# Fitting a helical minibinder to a histidine kinase

A patch of leucine, isoleucine and phenylalanine, bordered by charges and exposed backbone, sets a binder two chemical tasks. It must shield the oily surface from water while leaving the polar groups with partners. Here the patch belongs to a histidine kinase from Thermus, and the binder is a helical protein of 93 residues. All structures and outcomes described here are model predictions, not experimental findings.

The target, possibly a single domain of the kinase: MKVGELMTKDPVTIPEEATLEEAARLLLQNRYGGLPAVDEKGRLKGVLQVEELLPRPENIPFSDVEAWQLFGEWVDEDALEEVYRRYQTTRVKEVMRKEVPRVHPEDPLGRALELLLTTDIRHLPVVDGEDRVVGILTRSDFLKLILKEV

The starting binder: SPIEKMIEYAKEFLALAKEWKGKDFTDPEVRKKQKKKLDSIAQRAMKEFPDEFEDIALNALYILLPPDEEREEYIEKFKKIVKKFIEELKKLL

A model of the two together, with the target as the first chain:
């Protein structure tokens, strides 16, 4: 079995020039944990994961709180306005992971699983010969090979 | 106790990995037989402790996917992963 047979085909992507606000909206609407970021030709430029959208702990007094609860409960109005302004003006390319592993549809599944096990990438992009995004693989996809989904 | 149950499942994974020493994983029938054993253990363990056994199950699956020439190294890495998990669980007893 090859990567192309297990992958999610034609995943939703986000332009690298999109704002973080646009990315957050897309992730929430589709309940994705991450998105491949692409250029105008659909070529892979990086991966944006939900964790990269969350406020960094150094910008927030309490590292264990959820972002929106923290912003609503503990951050004064001026600080919260600053965070929203950053989300509207910051581009995906400024926060995305740029050096991400990638695989091809004809690659053996073991190669893709090795990458998901040995790196911190959770949304592994699958690209064609022109580096255009054609799929995505996650640990969940491999768990389907063990767990008999009813 | 839940900790004792997790240790028993982890020992099942370890016993399976010990069976893998010296097996010819280029043989599809060997992989198929061992995959059935993996599925049985993983399904039971992950039904009760899904987060705790996900990584172990995926590492075992990697060993049983169609082979490359380096399986023995990965089998030993898997045994170390399971042994470390058992050691950490024992600290909670």
């Amino acid at each position: 079995m090859k990567v192309g047979e297990l992958m999610t085909k034609d995943p939703v992507t986000i332009p690298e020039e999109a704002t973080l606000e646009e990315a957050a909206r897309l992730l929430l609407q589709n309940r994705y944990g991450g998105l491949p970021a692409v250029d105008e030709k659909g070529r892979l430029k990086g991966v944006l994961q939900v964790e990269e959208l969350l406020p960094r702990p150094e910008n927030i007094p309490f590292s264990d709180v959820e972002a929106w609860q923290l912003f609503g409960e503990w951050v004064d109005e001026d600080a919260l306005e600053e965070v929203y302004r950053r989300y509207q003006t910051t581009r995906v390319k400024e926060v995305m992971r740029k050096e991400v592993p990638r695989v091809h549809p004809e690659d053996p599944l073991g190669r893709a699983l090795e990458l998901l096990l040995t790196t911190d990438i959770r949304h592994l992009p699958v690209v064609d010969g022109e580096d255009r995004v054609v799929g995505i693989l996650t640990r969940s996809d491999f768990l389907k090979l063990i767990l008999k989904e009813v | 106790s839940p900790i004792e149950k997790m240790i028993e499942y982890a020992k099942e994974f370890l016993a399976l990995a010990k069976e893998w020493k010296g097996k010819d994983f280029t043989d599809p029938e060997v992989r198929k037989k061992q995959k059935k054993k993996l599925d049985s253990i993983a399904q039971r363990a992950m039904k009760e402790f899904p987060d705790e056994f996900e990584d172990i199950a995926l590492n075992a699956l990697y060993i049983l996917l169609p082979p490359d020439e380096e399986r023995e190294e990965y089998i030993e890495k898997f045994k170390k992963i399971v042994k470390k998990f058992i050691e950490e669980l024992k600290k909670l007893l």

Mutations are always in the binder, and residues numbered above 100 belong to the target. Each mutant is compared with the baseline, the best design up to that point.

## Helices 2 and 3 against the hydrophobic patch

What happens with Q to F at position 43, together with N to V at position 59? The modelled interface deteriorates sharply. In the baseline, Q43 on helix 2 hydrogen-bonds to the backbone of target I146 and rests against L147, while N59 on helix 3 meets target L117. The mutant cannot be placed reliably on the target. Phenylalanine cannot make glutamine's hydrogen bond, which is a plausible cause, but either mutation could be responsible.

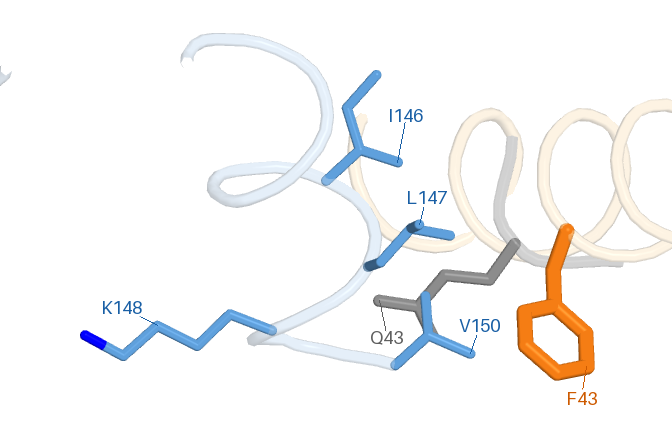
Q to F at position 43, with the old side chain gray, the new one orange, and target I146, L147, K148 and V150 blue. Dashes in these pictures mark polar contacts in a single prediction; the text counts only contacts that most of the models share.

How does A to N at position 42 fare? It makes the modelled interface deteriorate severely. A42, on helix 2, only grazes target I146, and with asparagine the binder's placement becomes uncertain. A larger, polar side chain may fit poorly beside isoleucine, where it could lose water without gaining a hydrogen bond.

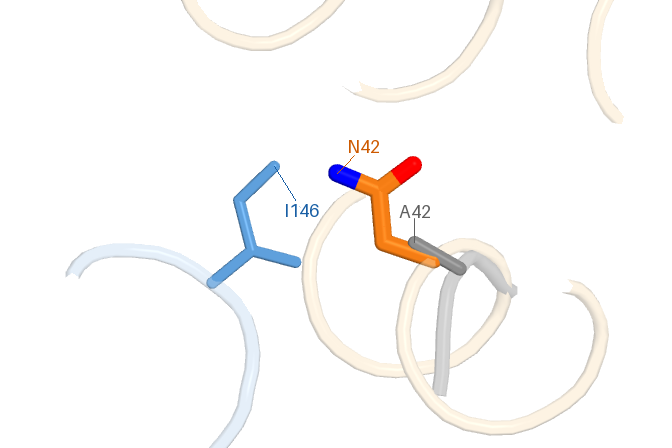
A to N at position 42 beside target I146, with the mutant laid onto the baseline's pose.

What comes of L to W at position 58 with L to M at position 61? The result is a large deterioration of the modelled interface. Both leucines project from helix 3 into the patch: L58 lies against target L113, R139, F142 and L143, and L61 against L113, F142, L145 and I146. No dependable arrangement emerges for the mutant. Both replacements are hydrophobic, so shape probably matters, though tryptophan's bulk and methionine's flexibility cannot be judged separately.

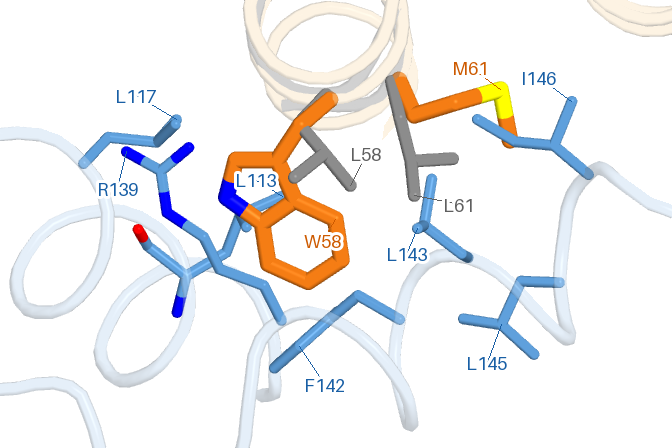
L to W at position 58 and L to M at position 61, overlaid on the baseline's pose near target L113, R139, F142, L143 and I146.

And L to V at position 58, paired with Y to E at position 62? Here the modelled interface deteriorates greatly. Y62, a turn along the helix from L58, covers target G110, L113, E114 and L117, whereas the mutant's contacts cannot be read with confidence. Valine may be too short to fill leucine's place, and glutamate would replace a broad ring with a negative charge near target E114. Either could account for the loss.

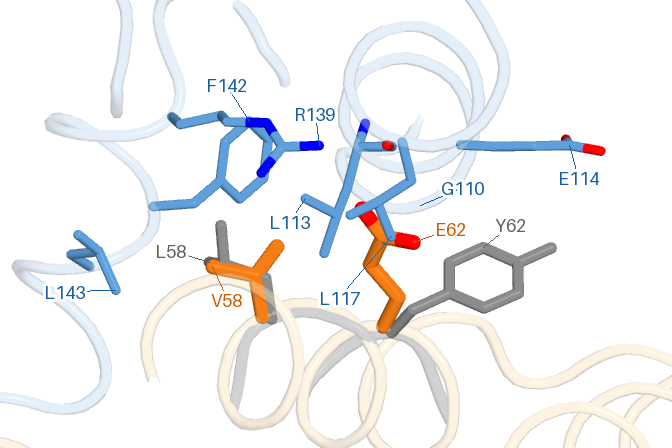
L to V at position 58 and Y to E at position 62, superimposed on the baseline's pose near target L113, E114, L117, F142 and L143.

## The helix 2 edge and the surface beyond the site

Does K to S at position 35 make a difference? Yes, the modelled interface deteriorates steeply. K35 reaches from helix 2 to hydrogen-bond with the backbone of target L145, and the serine mutant has no well-defined docking. Serine can also donate a hydrogen bond, but it is probably too short to span the gap.

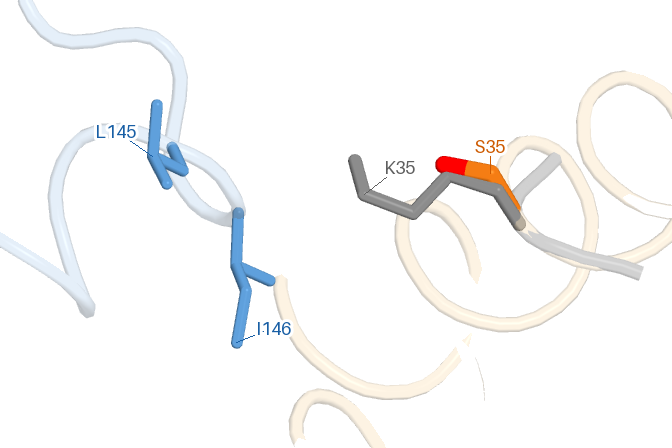
K to S at position 35, with target L145 and I146.

What follows from K to M at position 79 plus K to E at position 83? The modelled interface is essentially unchanged, and the starting design remains the baseline. Neither helix 4 position keeps steady contact with the target, before or after. Elsewhere, binder L58 gains a contact with target L117, without evident benefit.

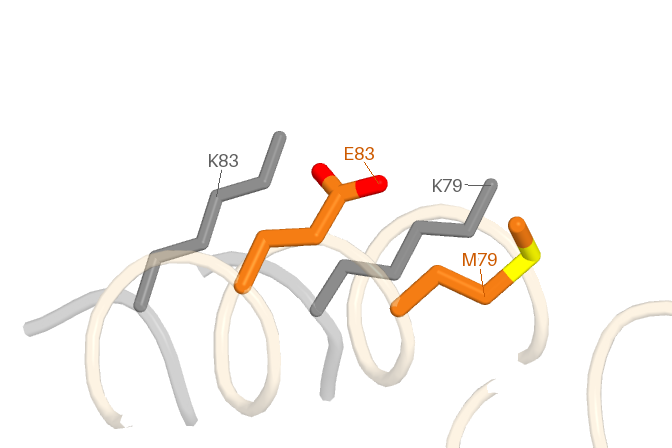
K to M at position 79 and K to E at position 83, with no target residue near enough to draw.

What about K to I at position 35? The modelled interface deteriorates heavily. Isoleucine's side chain cannot replace the hydrogen bond to the backbone of target L145, and the binder's position becomes doubtful. Since both a small polar residue and a hydrophobic one fall short, this position seems to need length and a donor together.

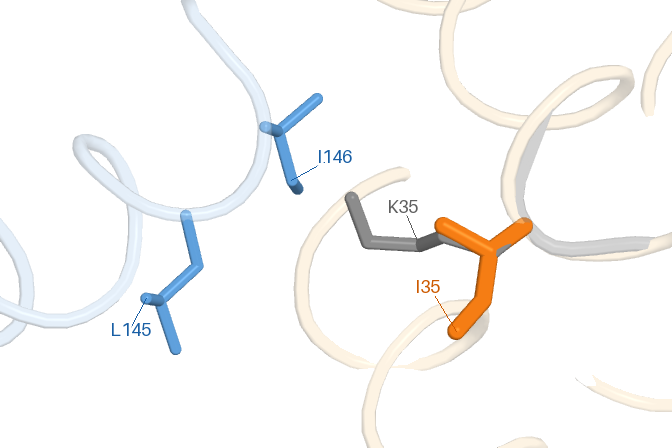
K to I at position 35 near target L145 and I146, with the mutant laid onto the baseline's pose.

## Around the rim of the patch

How does the binder respond to E to I at position 54 and Y to I at position 62? Its modelled interface deteriorates. In the baseline, E54 on helix 3 forms a salt bridge with target R139 and touches L143, while Y62 lies along the target helix from G110 to L117. The mutant yields no trustworthy contacts. Isoleucine offers neither the charge nor the flat ring, but the cost of each loss is unresolved.

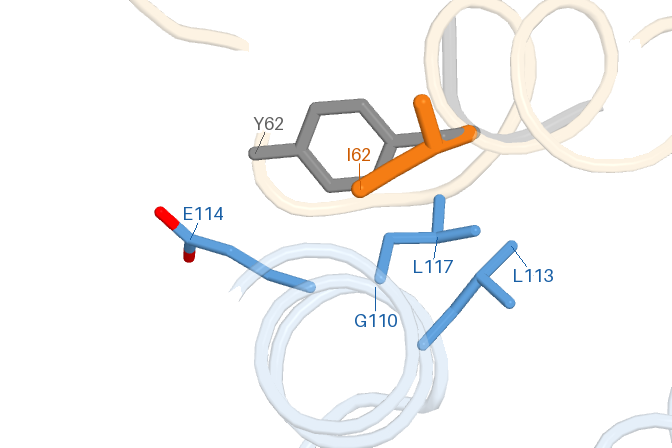
Y to I at position 62, facing target G110, L113, E114 and L117.

Where does L to S at position 65 lead? It leads to a severe deterioration of the modelled interface. L65 sits in the loop after helix 3 and leans on target L109, and with serine the complex is no longer predicted with confidence. This loop residue may seal one end of the hydrophobic contact, a job that a small polar side chain would do poorly.

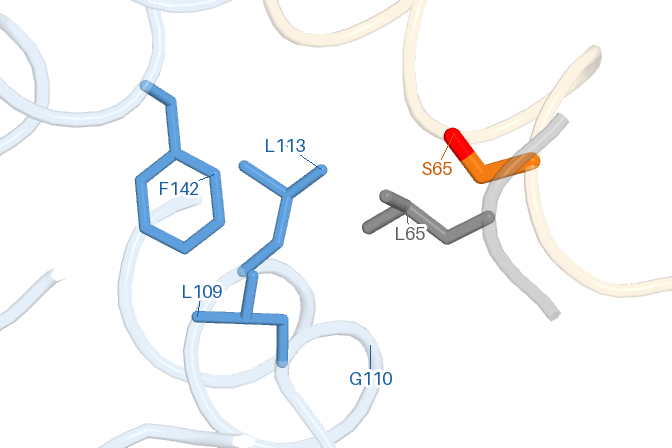
L to S at position 65, with target L109, G110, L113 and F142.

What does Q to M at position 43 do? The modelled interface deteriorates, and the binder's placement is uncertain. Methionine is about as long as glutamine and could in principle still lie against target L147, but it has no amide to bond with the backbone of I146. Because this mutation stands alone, it points more directly to the value of that hydrogen bond.

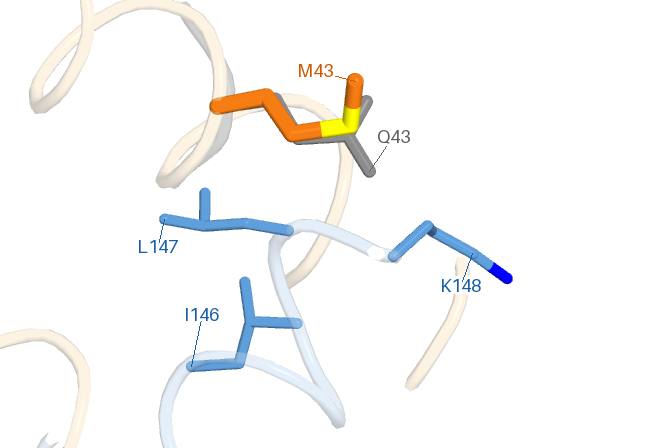
Q to M at position 43, next to target I146, L147 and K148.

What is the effect of N to R at position 59? The modelled interface improves greatly, and this mutant becomes the baseline. Arginine rests against target L117, as asparagine does, while binder E54 loses its salt bridge with target R139. These contacts do not explain the gain. Possibly arginine's long stem covers the leucine better while its charged tip stays free to find water or a polar partner.

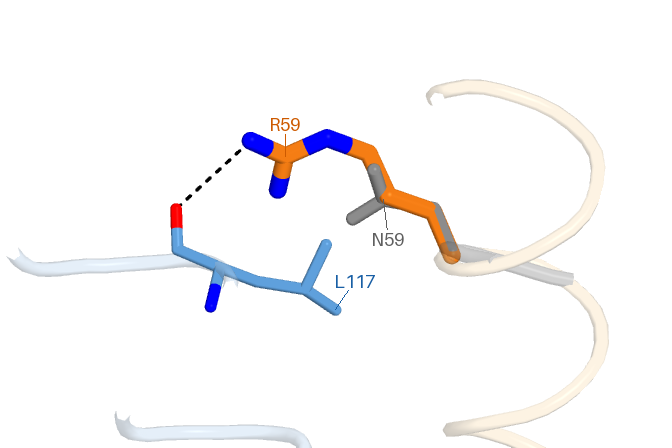
N to R at position 59, beside target L117.

With R59 in place, how does Q to V at position 43 turn out? The modelled interface deteriorates sharply. Valine still touches target L147, but the hydrogen bond to the backbone of I146 is gone. Binder M46 also loses contact with target L147, and binder L65 with target L109. Glutamine's bond may therefore help set the angle of the whole binder, which hydrophobic contact at this position seems unable to do.

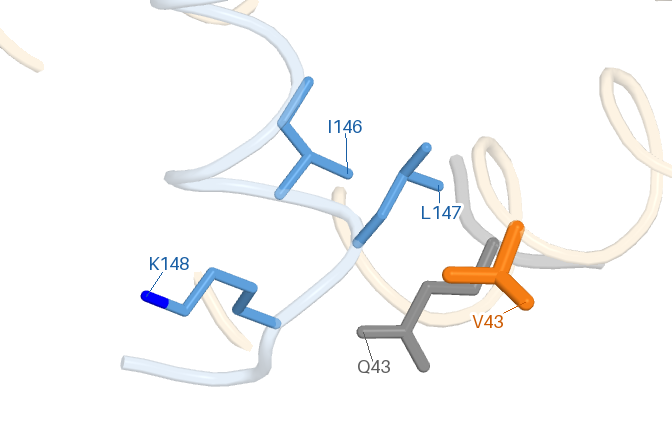
Q to V at position 43, with target I146, L147 and K148.

## The scaffold behind the contact face

What results from K to E at position 11 with T to S at position 26? The modelled interface deteriorates by a wide margin. Position 11 is on helix 1 and position 26 in the following loop, and neither has a lasting target contact in either design. The contacts offer no explanation, although an indirect effect on the binder's fold or charge is conceivable.

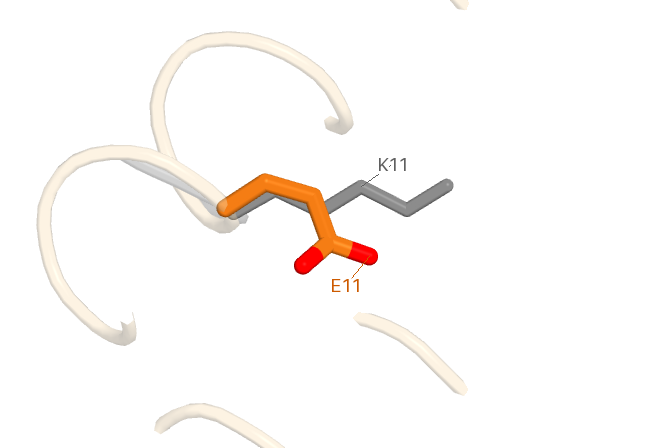
K to E at position 11, with no target residue close enough to show.

Does Q to Y at position 34 change anything? It does: the modelled interface deteriorates. Although this helix 2 position neighbours K35, neither glutamine nor tyrosine steadily touches the target, so the contacts leave the cause open.

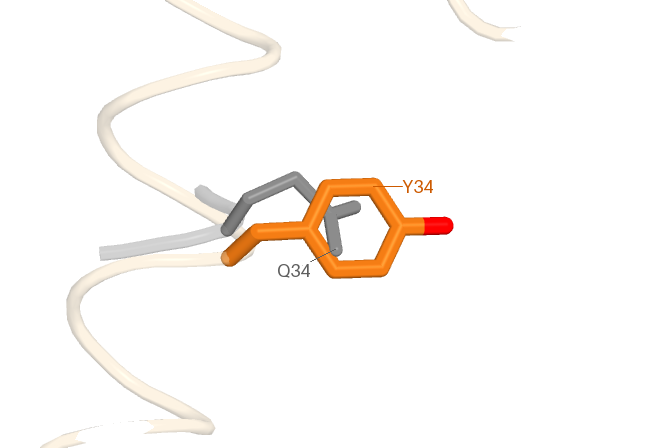
Q to Y at position 34, too far from the target for any of its residues to appear.

And what of W to F at position 20, combined with L to K at position 92? The modelled interface improves, and both mutations join R59 in the baseline. These positions, on helices 1 and 4, make no persistent target contact before or after. Binder L65 loses a contact with target F142, which hardly explains an improvement. The smaller ring or the added charge may suit the helical bundle, but neither can be credited alone.

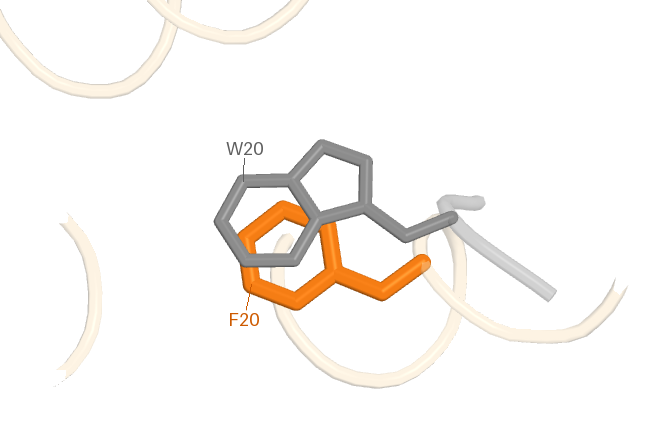
W to F at position 20, with no target residue within drawing distance.

## Helix 3 and the adjoining loop

How do A to L at position 57 and D to Q at position 68 play out? Together they make the modelled interface deteriorate drastically. A57 on helix 3 just brushes target I146, and D68 in the loop lightly meets target P108. The mutant has no reliable placement. Leucine may crowd a space that suits alanine, though the loss of the loop's charge could also contribute.

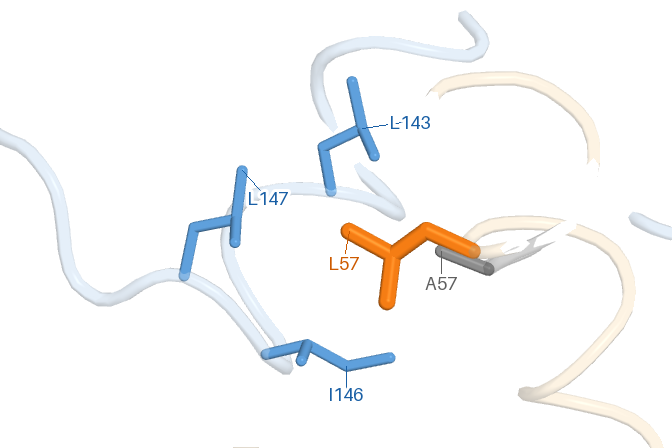
A to L at position 57, near target L143, I146 and L147.

What happens when E to W at position 54 accompanies A to R at position 57? The modelled interface deteriorates greatly. In the baseline, E54 lies against target L143 and A57 skims I146, while the mutant's contacts are uncertain. Both replacements add bulk, and arginine would bring a charge toward hydrophobic residues. Crowding fits both mutants at position 57, but neither tests it in isolation.

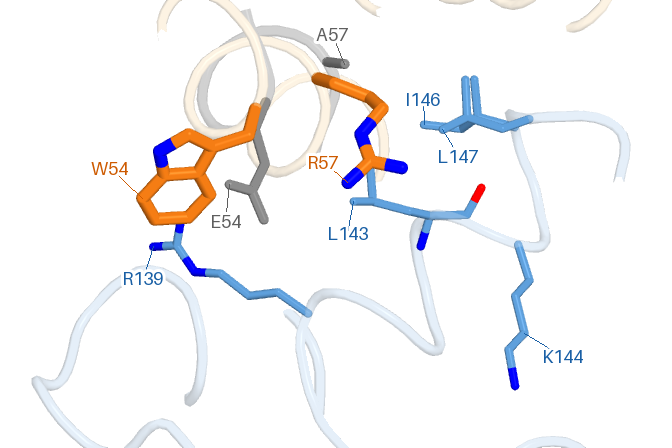
E to W at position 54 and A to R at position 57, overlaid on the baseline's pose beside target R139, L143, K144, I146 and L147.

## The interface as a whole

The best design carries N to R at position 59, W to F at position 20 and L to K at position 92. Its modelled interface is greatly improved over the start and is predicted with confidence. In this complex, R59 both contacts target L117 and hydrogen-bonds to its backbone.

Its sequence: SPIEKMIEYAKEFLALAKEFKGKDFTDPEVRKKQKKKLDSIAQRAMKEFPDEFEDIALRALYILLPPDEEREEYIEKFKKIVKKFIEELKKKL

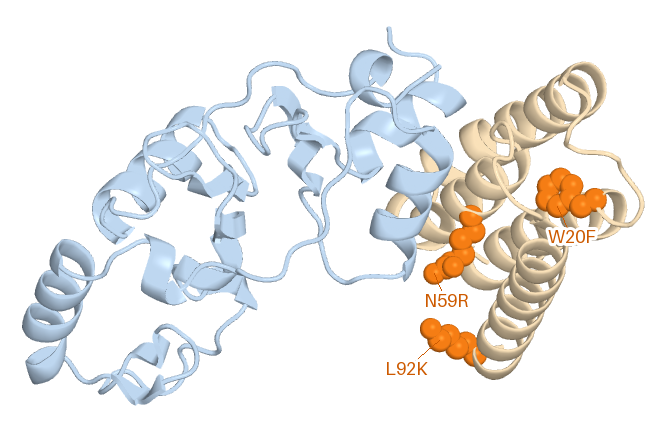
The whole final complex, with the target pale blue, the binder pale orange and the side chains that differ from the start as orange spheres.

The predictions favor a closely fitted hydrophobic centre: leucines at binder positions 58 and 61 over target L113 and F142, tyrosine at 62 along the helix bearing G110 and L117, and leucine at 65 against L109. Of these, only position 65 is tested alone. Binder M46 extends the cover to target L143 and L147.

Around that centre, they favor long polar side chains that reach the target's backbone: lysine at 35 for L145, glutamine at 43 for I146 and arginine at 59 for L117. Binder D55 pairs with target R139 and binder Y74 hydrogen-bonds to target E114, while binder E69 sits close to the like charge of E114. The worth or cost of these last interactions is untested.

The predictions argue against short or purely hydrophobic replacements at 35 and 43, serine at 65 and asparagine at 42. More tentatively, they disfavor bulk at 57 and reshaping the central leucines or tyrosine. Positions away from the target also deserve care, since mutations there can move the modelled interface in either direction.